Target: Myelin P2 protein-like, from Ascidiacea.

Target sequence: MASPLFGKWKLEKSDNFDNYMKAVGVNIALRKMGAVVSSTSEISDVGGNKLRINTQSTFKSADVTFPLGEEFEEHTMDGRVTKTTIVWEGNDKLHQVQKWNDGKRICTLDWIYVDGGMDLRLECDGVVCVRHHSKC

Starting minibinder sequence: MSLFARFLFSARGAKSREELADKADDFVEENYGELFKEHGISEEEIEEVKESLFEAAEKRKKQ

This is the structural model for those sequences.
């Protein structure tokens, strides 16, 4: 499947990230360190109805290969172990749902192609954060 | 291995609470000090970060 989301993205700016992390339950050290580091995320098609999202930063990194539409176990950079699903919404948006604490806690991540850039929209308990990326 | 994971492994070798606190302080200053200043993180918040890392490392040694 062709998608403008495939490629490498550099984080440029975050709106409301500290409040989102508080809503998730991230401690102050991880929040402050996470708020000041830059990162890159590479999204690629690896065949077999699987994608790879590889996020690199000077603080923490994640390299996740996952089946689209099938629940998998995700070990998040902030230390949660979640049951995660990721699906396409059209060819320009990935919709990710993370569930933990026996399904009692939920957050969503939307990876959205936006006119040459990519916005990562995070939501937990009604708290919305947008992390803006540029193509690199 | 991330910088944070390397800190936690290094912290396992601390021989005292004072040494553990020094390792947490050094980790923050060496890896984040300038970034915190650039982003306007207050000295009070930086001290809270250092204390949080110390407490996390101390808790991990007891497990």
């Amino acid at each position: 499947m062709a998608s403008p989301l495939f490629g490498k993205w550099k984080l440029e700016k975050s709106d409301n990230f500290d409040n989102y992390m508080k809503a998730v339950g991230v401690n102050i050290a991880l929040r402050k360190m996470g708020a000041v580091v830059s990162s890159t995320s590479e999204i690629s098609d690896v065949g077999g109805n699987k994608l790879r999202i590889n996020t690199q930063s000077t603080f923490k990194s994640a390299d996740v290969t996952f089946p689209l539409g099938e629940e998998f176990e995700e070990h998040t950079m902030d230390g949660r172990v979640t049951k995660t699903t990721i699906v396409w919404e059209g060819n320009d948006k990935l919709h990710q749902v993370q569930k933990w604490n026996d399904g009692k806690r939920i957050c969503t991540l939307d990876w959205i192609y936006v006119d040459g850039g990519m916005d990562l929209r995070l939501e937990c308990d009604g708290v919305v954060c947008v992390r803006h990326h540029s193509k690199c | 291995m991330s910088l944070f994971a390397r800190f936690l492994f290094s912290a396992r070798g601390a021989k005292s609470r004072e040494e553990l606190a020094d390792k947490a302080d050094d980790f923050v200053e060496e890896n984040y000090g300038e970034l915190f200043k650039e982003h306007g993180i207050s000295e009070e918040e930086i001290e809270e970060v250092k204390e949080s890392l110390f407490e996390a490392a101390e808790k991990r040694k007891k497990q």

All structures and outcomes here come from computed predictions, and no affinity was measured.

## Design 1: Leu53→Phe

Leu53, in binder helix 3, rested against target Ala29 and Met33. The short version for Leu53→Phe: worse predicted binding. The variant could not be placed on the target with confidence, perhaps because the larger ring fitted poorly in leucine's space. The starting design remained the parent, the best so far and the base for the next mutation.

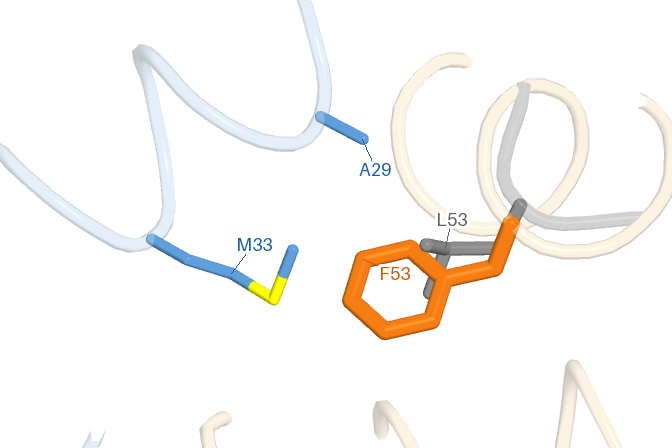
Leu53→Phe overlaid on the parent pose near Ala29 and Met33, with the old side chain gray, the new one orange and target residues blue. The close-ups each come from a single predicted structure, whose polar contacts are dashed; the description keeps to bonds found in a majority of the models.

## Design 2: Glu45→Asp and Glu48→Met

In binder helix 3, Glu45 formed a salt bridge with target Lys32, and Glu48 lay against target Ile28. The pair's computed binding outlook: strongly negative. No reliable pose emerged, and both were dropped. Aspartate keeps the charge but may have been too short for the bridge, although the methionine could also have been responsible.

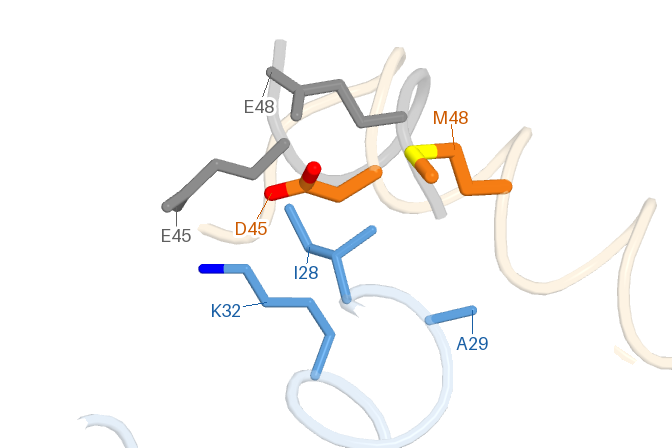
Glu45→Asp and Glu48→Met with target Ile28, Ala29 and Lys32.

## Design 3: Phe4→Leu

Phe4, in binder helix 1, contacted target Phe59 and Lys60. Phe4→Leu was a predicted downgrade to binding and was discarded. Its placement was uncertain. Leucine is also hydrophobic, but a flat aromatic face probably made a better partner for the target's ring and lysine chain.

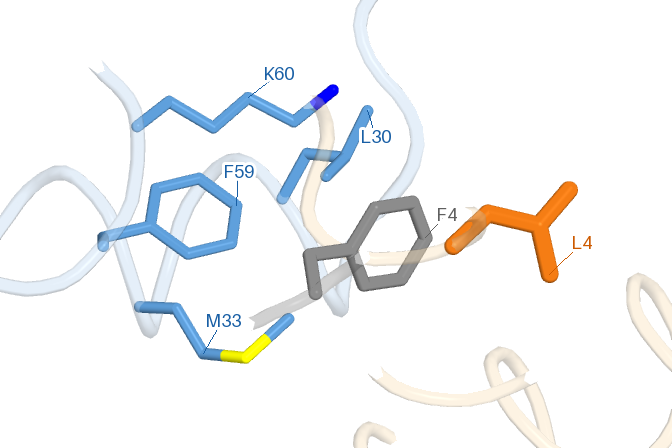
Phe4→Leu overlaid on the parent pose, with target Leu30, Met33, Phe59 and Lys60.

## Design 4: Glu45→Leu

This mutation replaced the binder's salt-bridge partner for target Lys32 with a nonpolar residue. In short: much worse modelled binding, so Glu45 stayed. The prediction gave no dependable complex. Leucine cannot pair with a positive charge, which suggested that the bridge helped hold helix 3 in place.

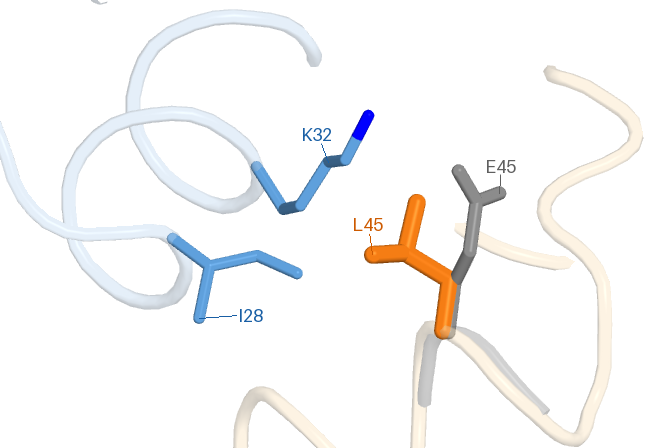
Glu45→Leu overlaid on the parent pose, with target Ile28 and Lys32.

## Design 5: Ser52→Glu

Ser52, in binder helix 3, only grazed target Asn27, Ile28 and Ala29. The predicted binding outlook for Ser52→Glu was negative, and serine was kept. No trustworthy pose was available to explain this, but a long, charged side chain may have lacked room so close to the target.

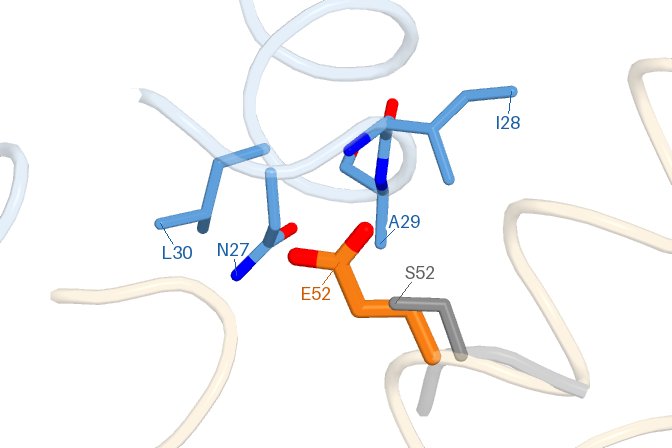
Ser52→Glu overlaid on the parent pose, with target Asn27, Ile28, Ala29 and Leu30.

## Design 6: Tyr32→Met

Tyr32, in binder helix 2, sat on a hydrophobic patch formed by target Met33, Val36 and Phe59. Tyr32→Met came out as a computed downgrade to binding and was set aside. The bound arrangement was unresolved. A slim, flexible methionine probably spanned this patch less well than a rigid ring.

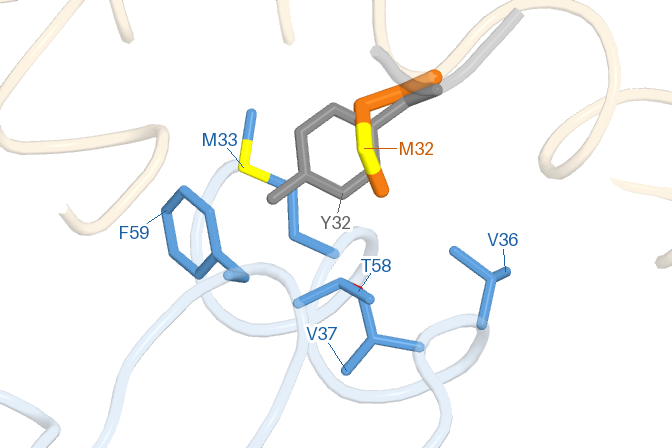
Tyr32→Met with target Met33, Val36, Val37 and Phe59.

## Design 7: Val49→Trp

Val49, in binder helix 3, nestled against target Ala29 and Lys32. The short version for Val49→Trp: binding was predicted to be far weaker, which left the parent unchanged. No convincing pose was found. Tryptophan is much bulkier than valine and may have kept the binder and target helices apart.

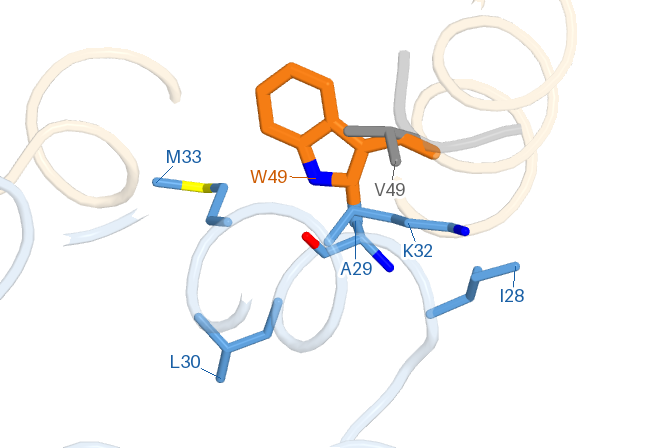
Val49→Trp with target Ile28, Ala29, Lys32 and Met33.

## Design 8: Ala56→Ile

Ala56, in binder helix 3, had no consistent contact with the target. The computed binding outlook for Ala56→Ile was positive, and this design became the parent. Ile56 just brushed target Asn27, while binder Tyr32 lost its contact with target Phe59. The larger side chain may have extended the edge of the interface, but the contacts did not clearly explain the gain.

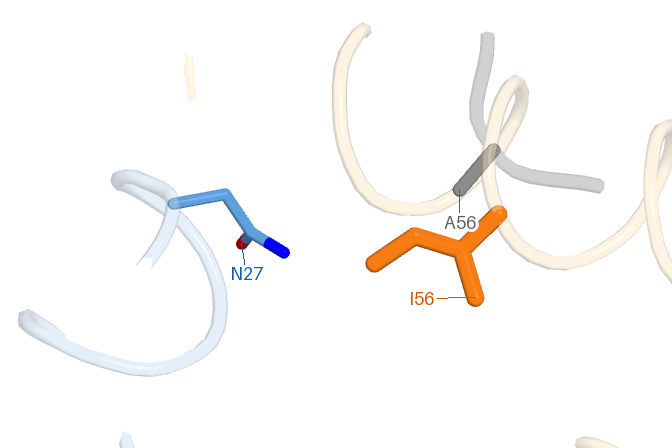
Ala56→Ile with target Asn27.

## Design 9: His39→Ile

His39, in binder helix 2, leaned on target Val36. His39→Ile was modelled as a major downgrade to binding and was not kept. Its contacts could not be assigned reliably. Despite the hydrophobic neighbor, a β-branched residue may have fitted poorly here or disturbed the end of the helix.

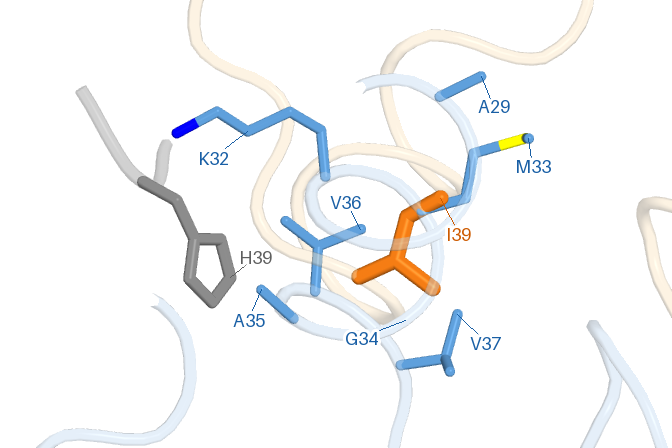
His39→Ile overlaid on the parent pose, with target Lys32, Met33, Ala35 and Val36.

## Design 10: Phe36→Met

Phe36, in binder helix 2, pressed against target Lys32, Met33 and Val36. Phe36→Met in brief: much worse predicted binding. The variant had no well-defined pose and was dropped. Hydrophobicity alone seemed insufficient, with the ring's shape probably needed to meet these residues together.

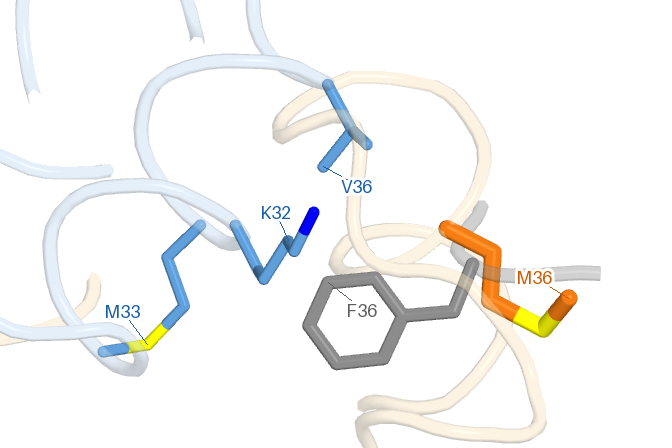
Phe36→Met overlaid on the parent pose, with target Lys32, Met33 and Val36.

## Design 11: Phe27→Tyr and Leu35→Gln

In binder helix 2, Phe27 lightly touched target Met33, and Leu35 lay against target Val36. The pair's modelled binding outlook: negative, so neither was retained. Tyr27 settled against Met33, and Gln35 still reached Val36. Binder Leu53 gained contact with target Ala29, while binder Leu3 lost target Thr58. Adding polar groups beside a hydrophobic patch may have been costly, though neither mutation was tested alone.

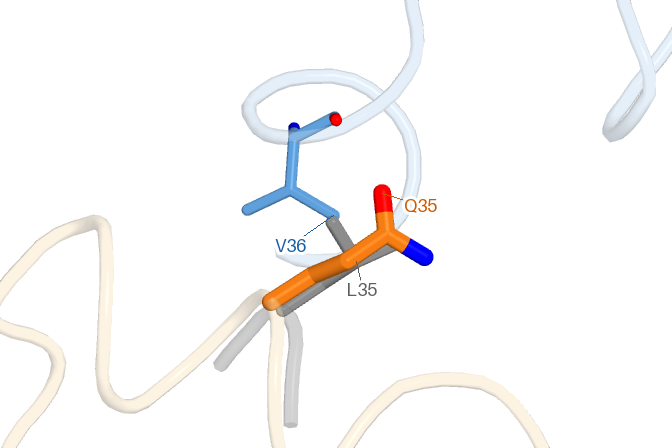
Leu35→Gln with target Val36.

## Design 12: Ile41→Gln

Ile41, in the loop between binder helices 2 and 3, contacted target Lys32. Ile41→Gln amounted to a large predicted downgrade to binding, and the parent stood. The complex was too uncertain to interpret. Much of a lysine side chain is hydrocarbon, which isoleucine probably covered better than polar glutamine could.

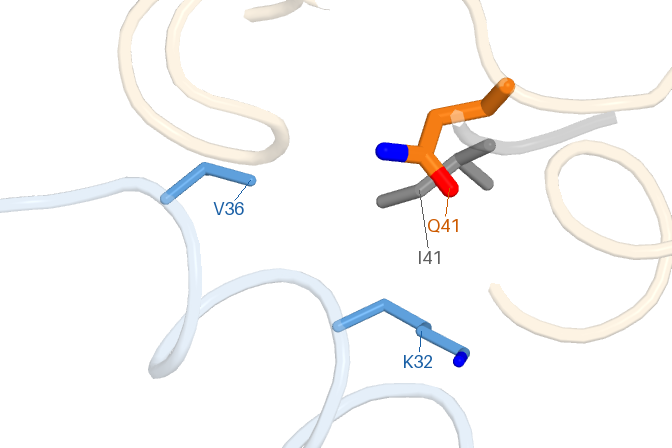
Ile41→Gln overlaid on the parent pose, with target Lys32 and Val36.

## Design 13: Phe36→Tyr

This mutation added a hydroxyl to the binder ring that met target Lys32, Met33 and Val36. The short version: far worse expected binding, so Phe36 stayed. No reliable placement emerged. An aromatic ring was apparently not enough, and the hydroxyl may have crowded the site or been buried without a partner.

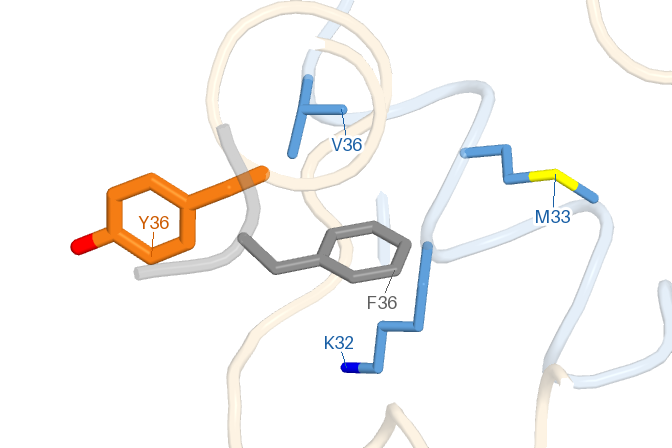
Phe36→Tyr overlaid on the parent pose, with target Lys32, Met33 and Val36.

## Design 14: Phe4→Tyr

In the current parent, binder Phe4 touched target Leu30, Phe59 and Lys60. Its replacement by tyrosine had a positive computed binding outlook, and Tyr4 joined Ile56 in the parent. Tyr4 met the same residues, so the contacts did not account for the gain. Unlike leucine, it preserved the ring, and its hydroxyl may have suited a partly exposed position.

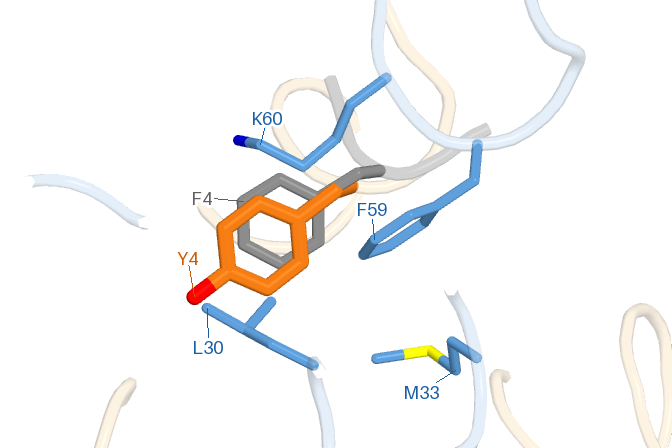
Phe4→Tyr with target Leu30, Met33, Phe59 and Lys60.

## Design 15: Glu48→Asp

Binder Glu48 rested on target Ile28. Glu48→Asp was predicted to be a neutral mutation for binding, and the parent kept glutamate. Asp48 still reached Ile28, suggesting that this contact did not need the longer side chain.

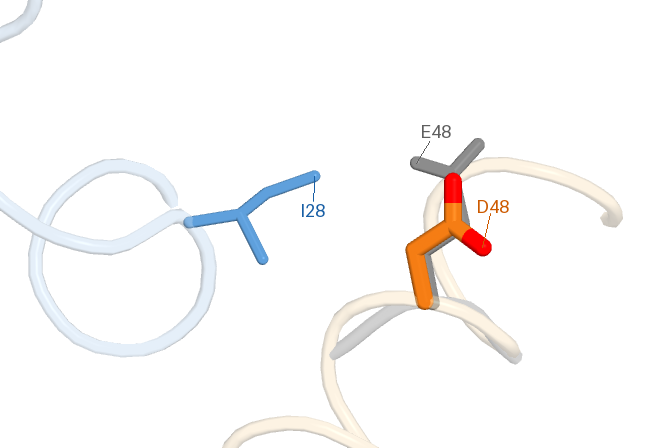
Glu48→Asp with target Ile28.

## Design 16: Leu3→Asn

Leu3, at the start of binder helix 1, lay against Thr58 in a target loop. Leu3→Asn in short: better modelled binding, and it was carried forward. Asn3 hydrogen-bonded to the backbone of Thr58 through both its own backbone and its side chain. Binder Ser2 also gained packing against target Lys60, as did binder Phe27 against target Met33. The loop's available backbone groups probably suited an amide better than a hydrocarbon.

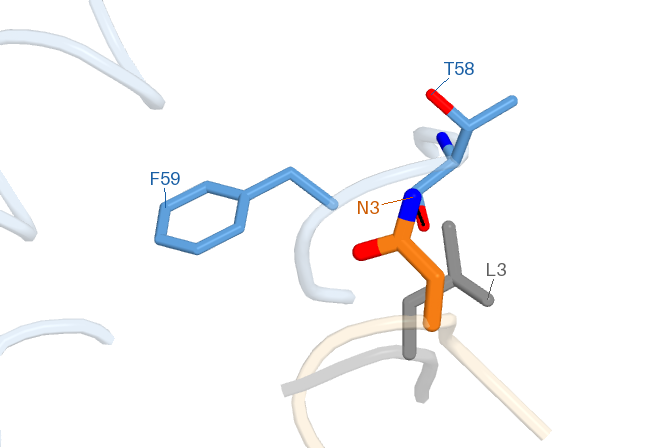
Leu3→Asn with target Thr58 and Phe59.

## Design 17: Ser2→Thr and Tyr32→Phe

Ser2, just before binder helix 1, hydrogen-bonded to the backbone of target Phe59 and touched Lys60. Binder Tyr32 now contacted target Met33, Val36 and Phe59. Together the mutations were a computed upgrade to binding, and both entered the parent.

Thr2 kept serine's interactions and added packing against target Phe59, while Phe32 added target Val37 to its neighbors. Binder Phe27 also reached Phe59, and binder Tyr4 lost a contact with Met33. An added methyl and a removed hydroxyl could each have favored this nonpolar surface, so the credit could not be divided.

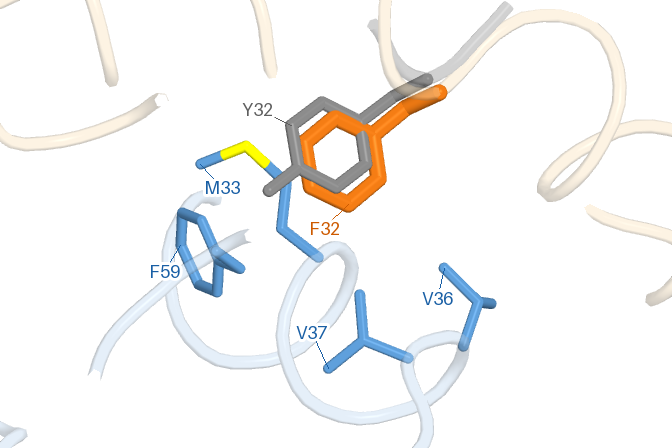
Tyr32→Phe with target Met33, Val36, Val37 and Phe59.

## Design 18: Leu35→Ile and Phe36→His

Binder Leu35 and Phe36 both touched target Val36, with Phe36 also meeting target Lys32 and Met33. The pair's predicted binding outlook was strongly negative, and it was discarded.

Ile35 held on to Val36, but His36 made no lasting target contact. Binder Phe32 exchanged target Val37 and Phe59 for Lys32, and binder Tyr4 lost a backbone hydrogen bond to Phe59. New contacts from binder Asn31 to target Met33 and binder Leu53 to target Ala29 did not compensate. The smaller, more polar histidine was the likelier cause, given the earlier results at that position, but Ile35 could have contributed.

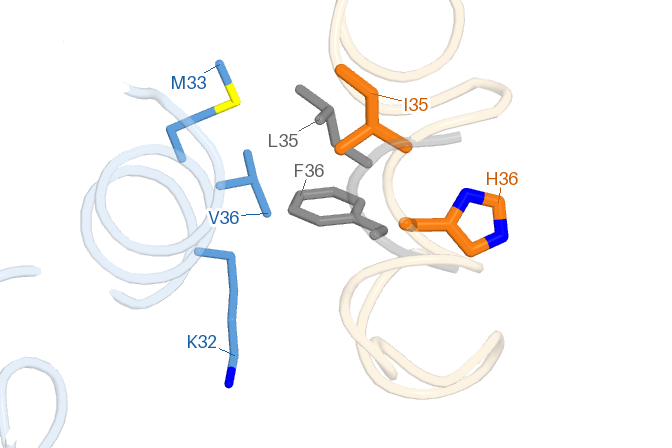
Phe36→His and Leu35→Ile with target Lys32, Met33 and Val36.

## Design 19: Thr2→Ser and Ile56→Thr

Binder Thr2 hydrogen-bonded to the backbone of target Phe59 and lay against Phe59 and Lys60. Binder Ile56 by now rested on target Asn27. The pair was an expected downgrade to binding and was not adopted.

Ser2 kept the hydrogen bond but lost the packing, and Thr56 only skimmed Asn27. Binder Phe27 also lost its packing against target Met33 and Phe59. Both mutations removed nonpolar surface, and either could have caused the decline.

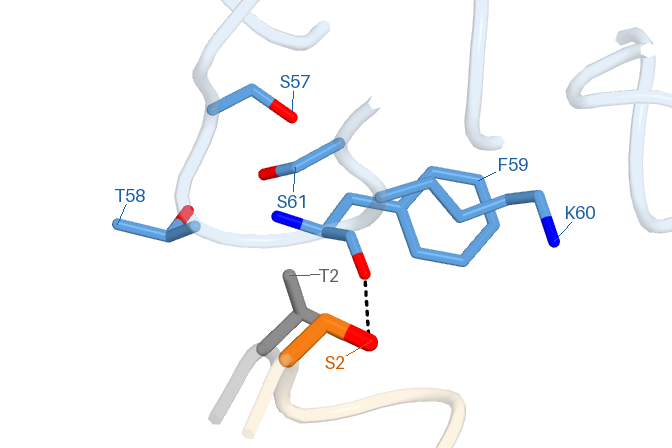
Thr2→Ser with target Thr58, Phe59 and Lys60.

## Final design

Design 17 was the best overall, carrying Ser2→Thr, Leu3→Asn, Phe4→Tyr, Tyr32→Phe and Ala56→Ile. Its predicted binding was far better than that of the starting design, and its interface was modelled with confidence.

Final sequence: MTNYARFLFSARGAKSREELADKADDFVEENFGELFKEHGISEEEIEEVKESLFEIAEKRKKQ

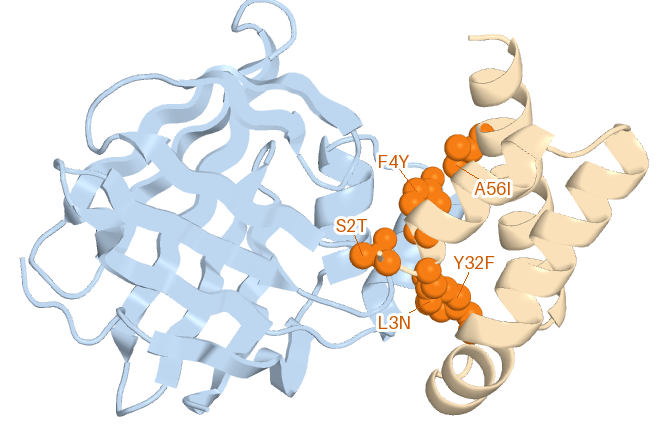
The final complex, with the target pale blue, the binder pale orange and side chains that differ from the start as orange spheres.

## What the predictions favored

Over the hydrophobic patch of target Met33, Val36, Val37 and Phe59, the predictions favored aromatic rings from binder helix 2. Phe36 appeared especially demanding: methionine and tyrosine fared far worse, as did histidine in a paired mutation. Binder position 32 suited a ring better than methionine, with phenylalanine in the best design. Binder Phe27, Leu35 and His39 completed this face, and isoleucine was a very poor substitute for the histidine.

Around target Lys32, they favored binder Glu45 to pair with the charge, and Ile41 and a compact Val49 to pack alongside. Changes to avoid in the binder were loss of the acid at 45, polar glutamine at 41, large rings at 49 or 53, and glutamate at 52. Position 48 accepted either acid, while isoleucine at 56 extended the interface to target Asn27.

At the target loop from Thr58 to Lys60, they favored backbone hydrogen bonds combined with packing. The binder supplied these through a small hydroxyl-bearing residue at 2 (threonine in the best design), asparagine at 3 and an aromatic ring at 4, preferably tyrosine.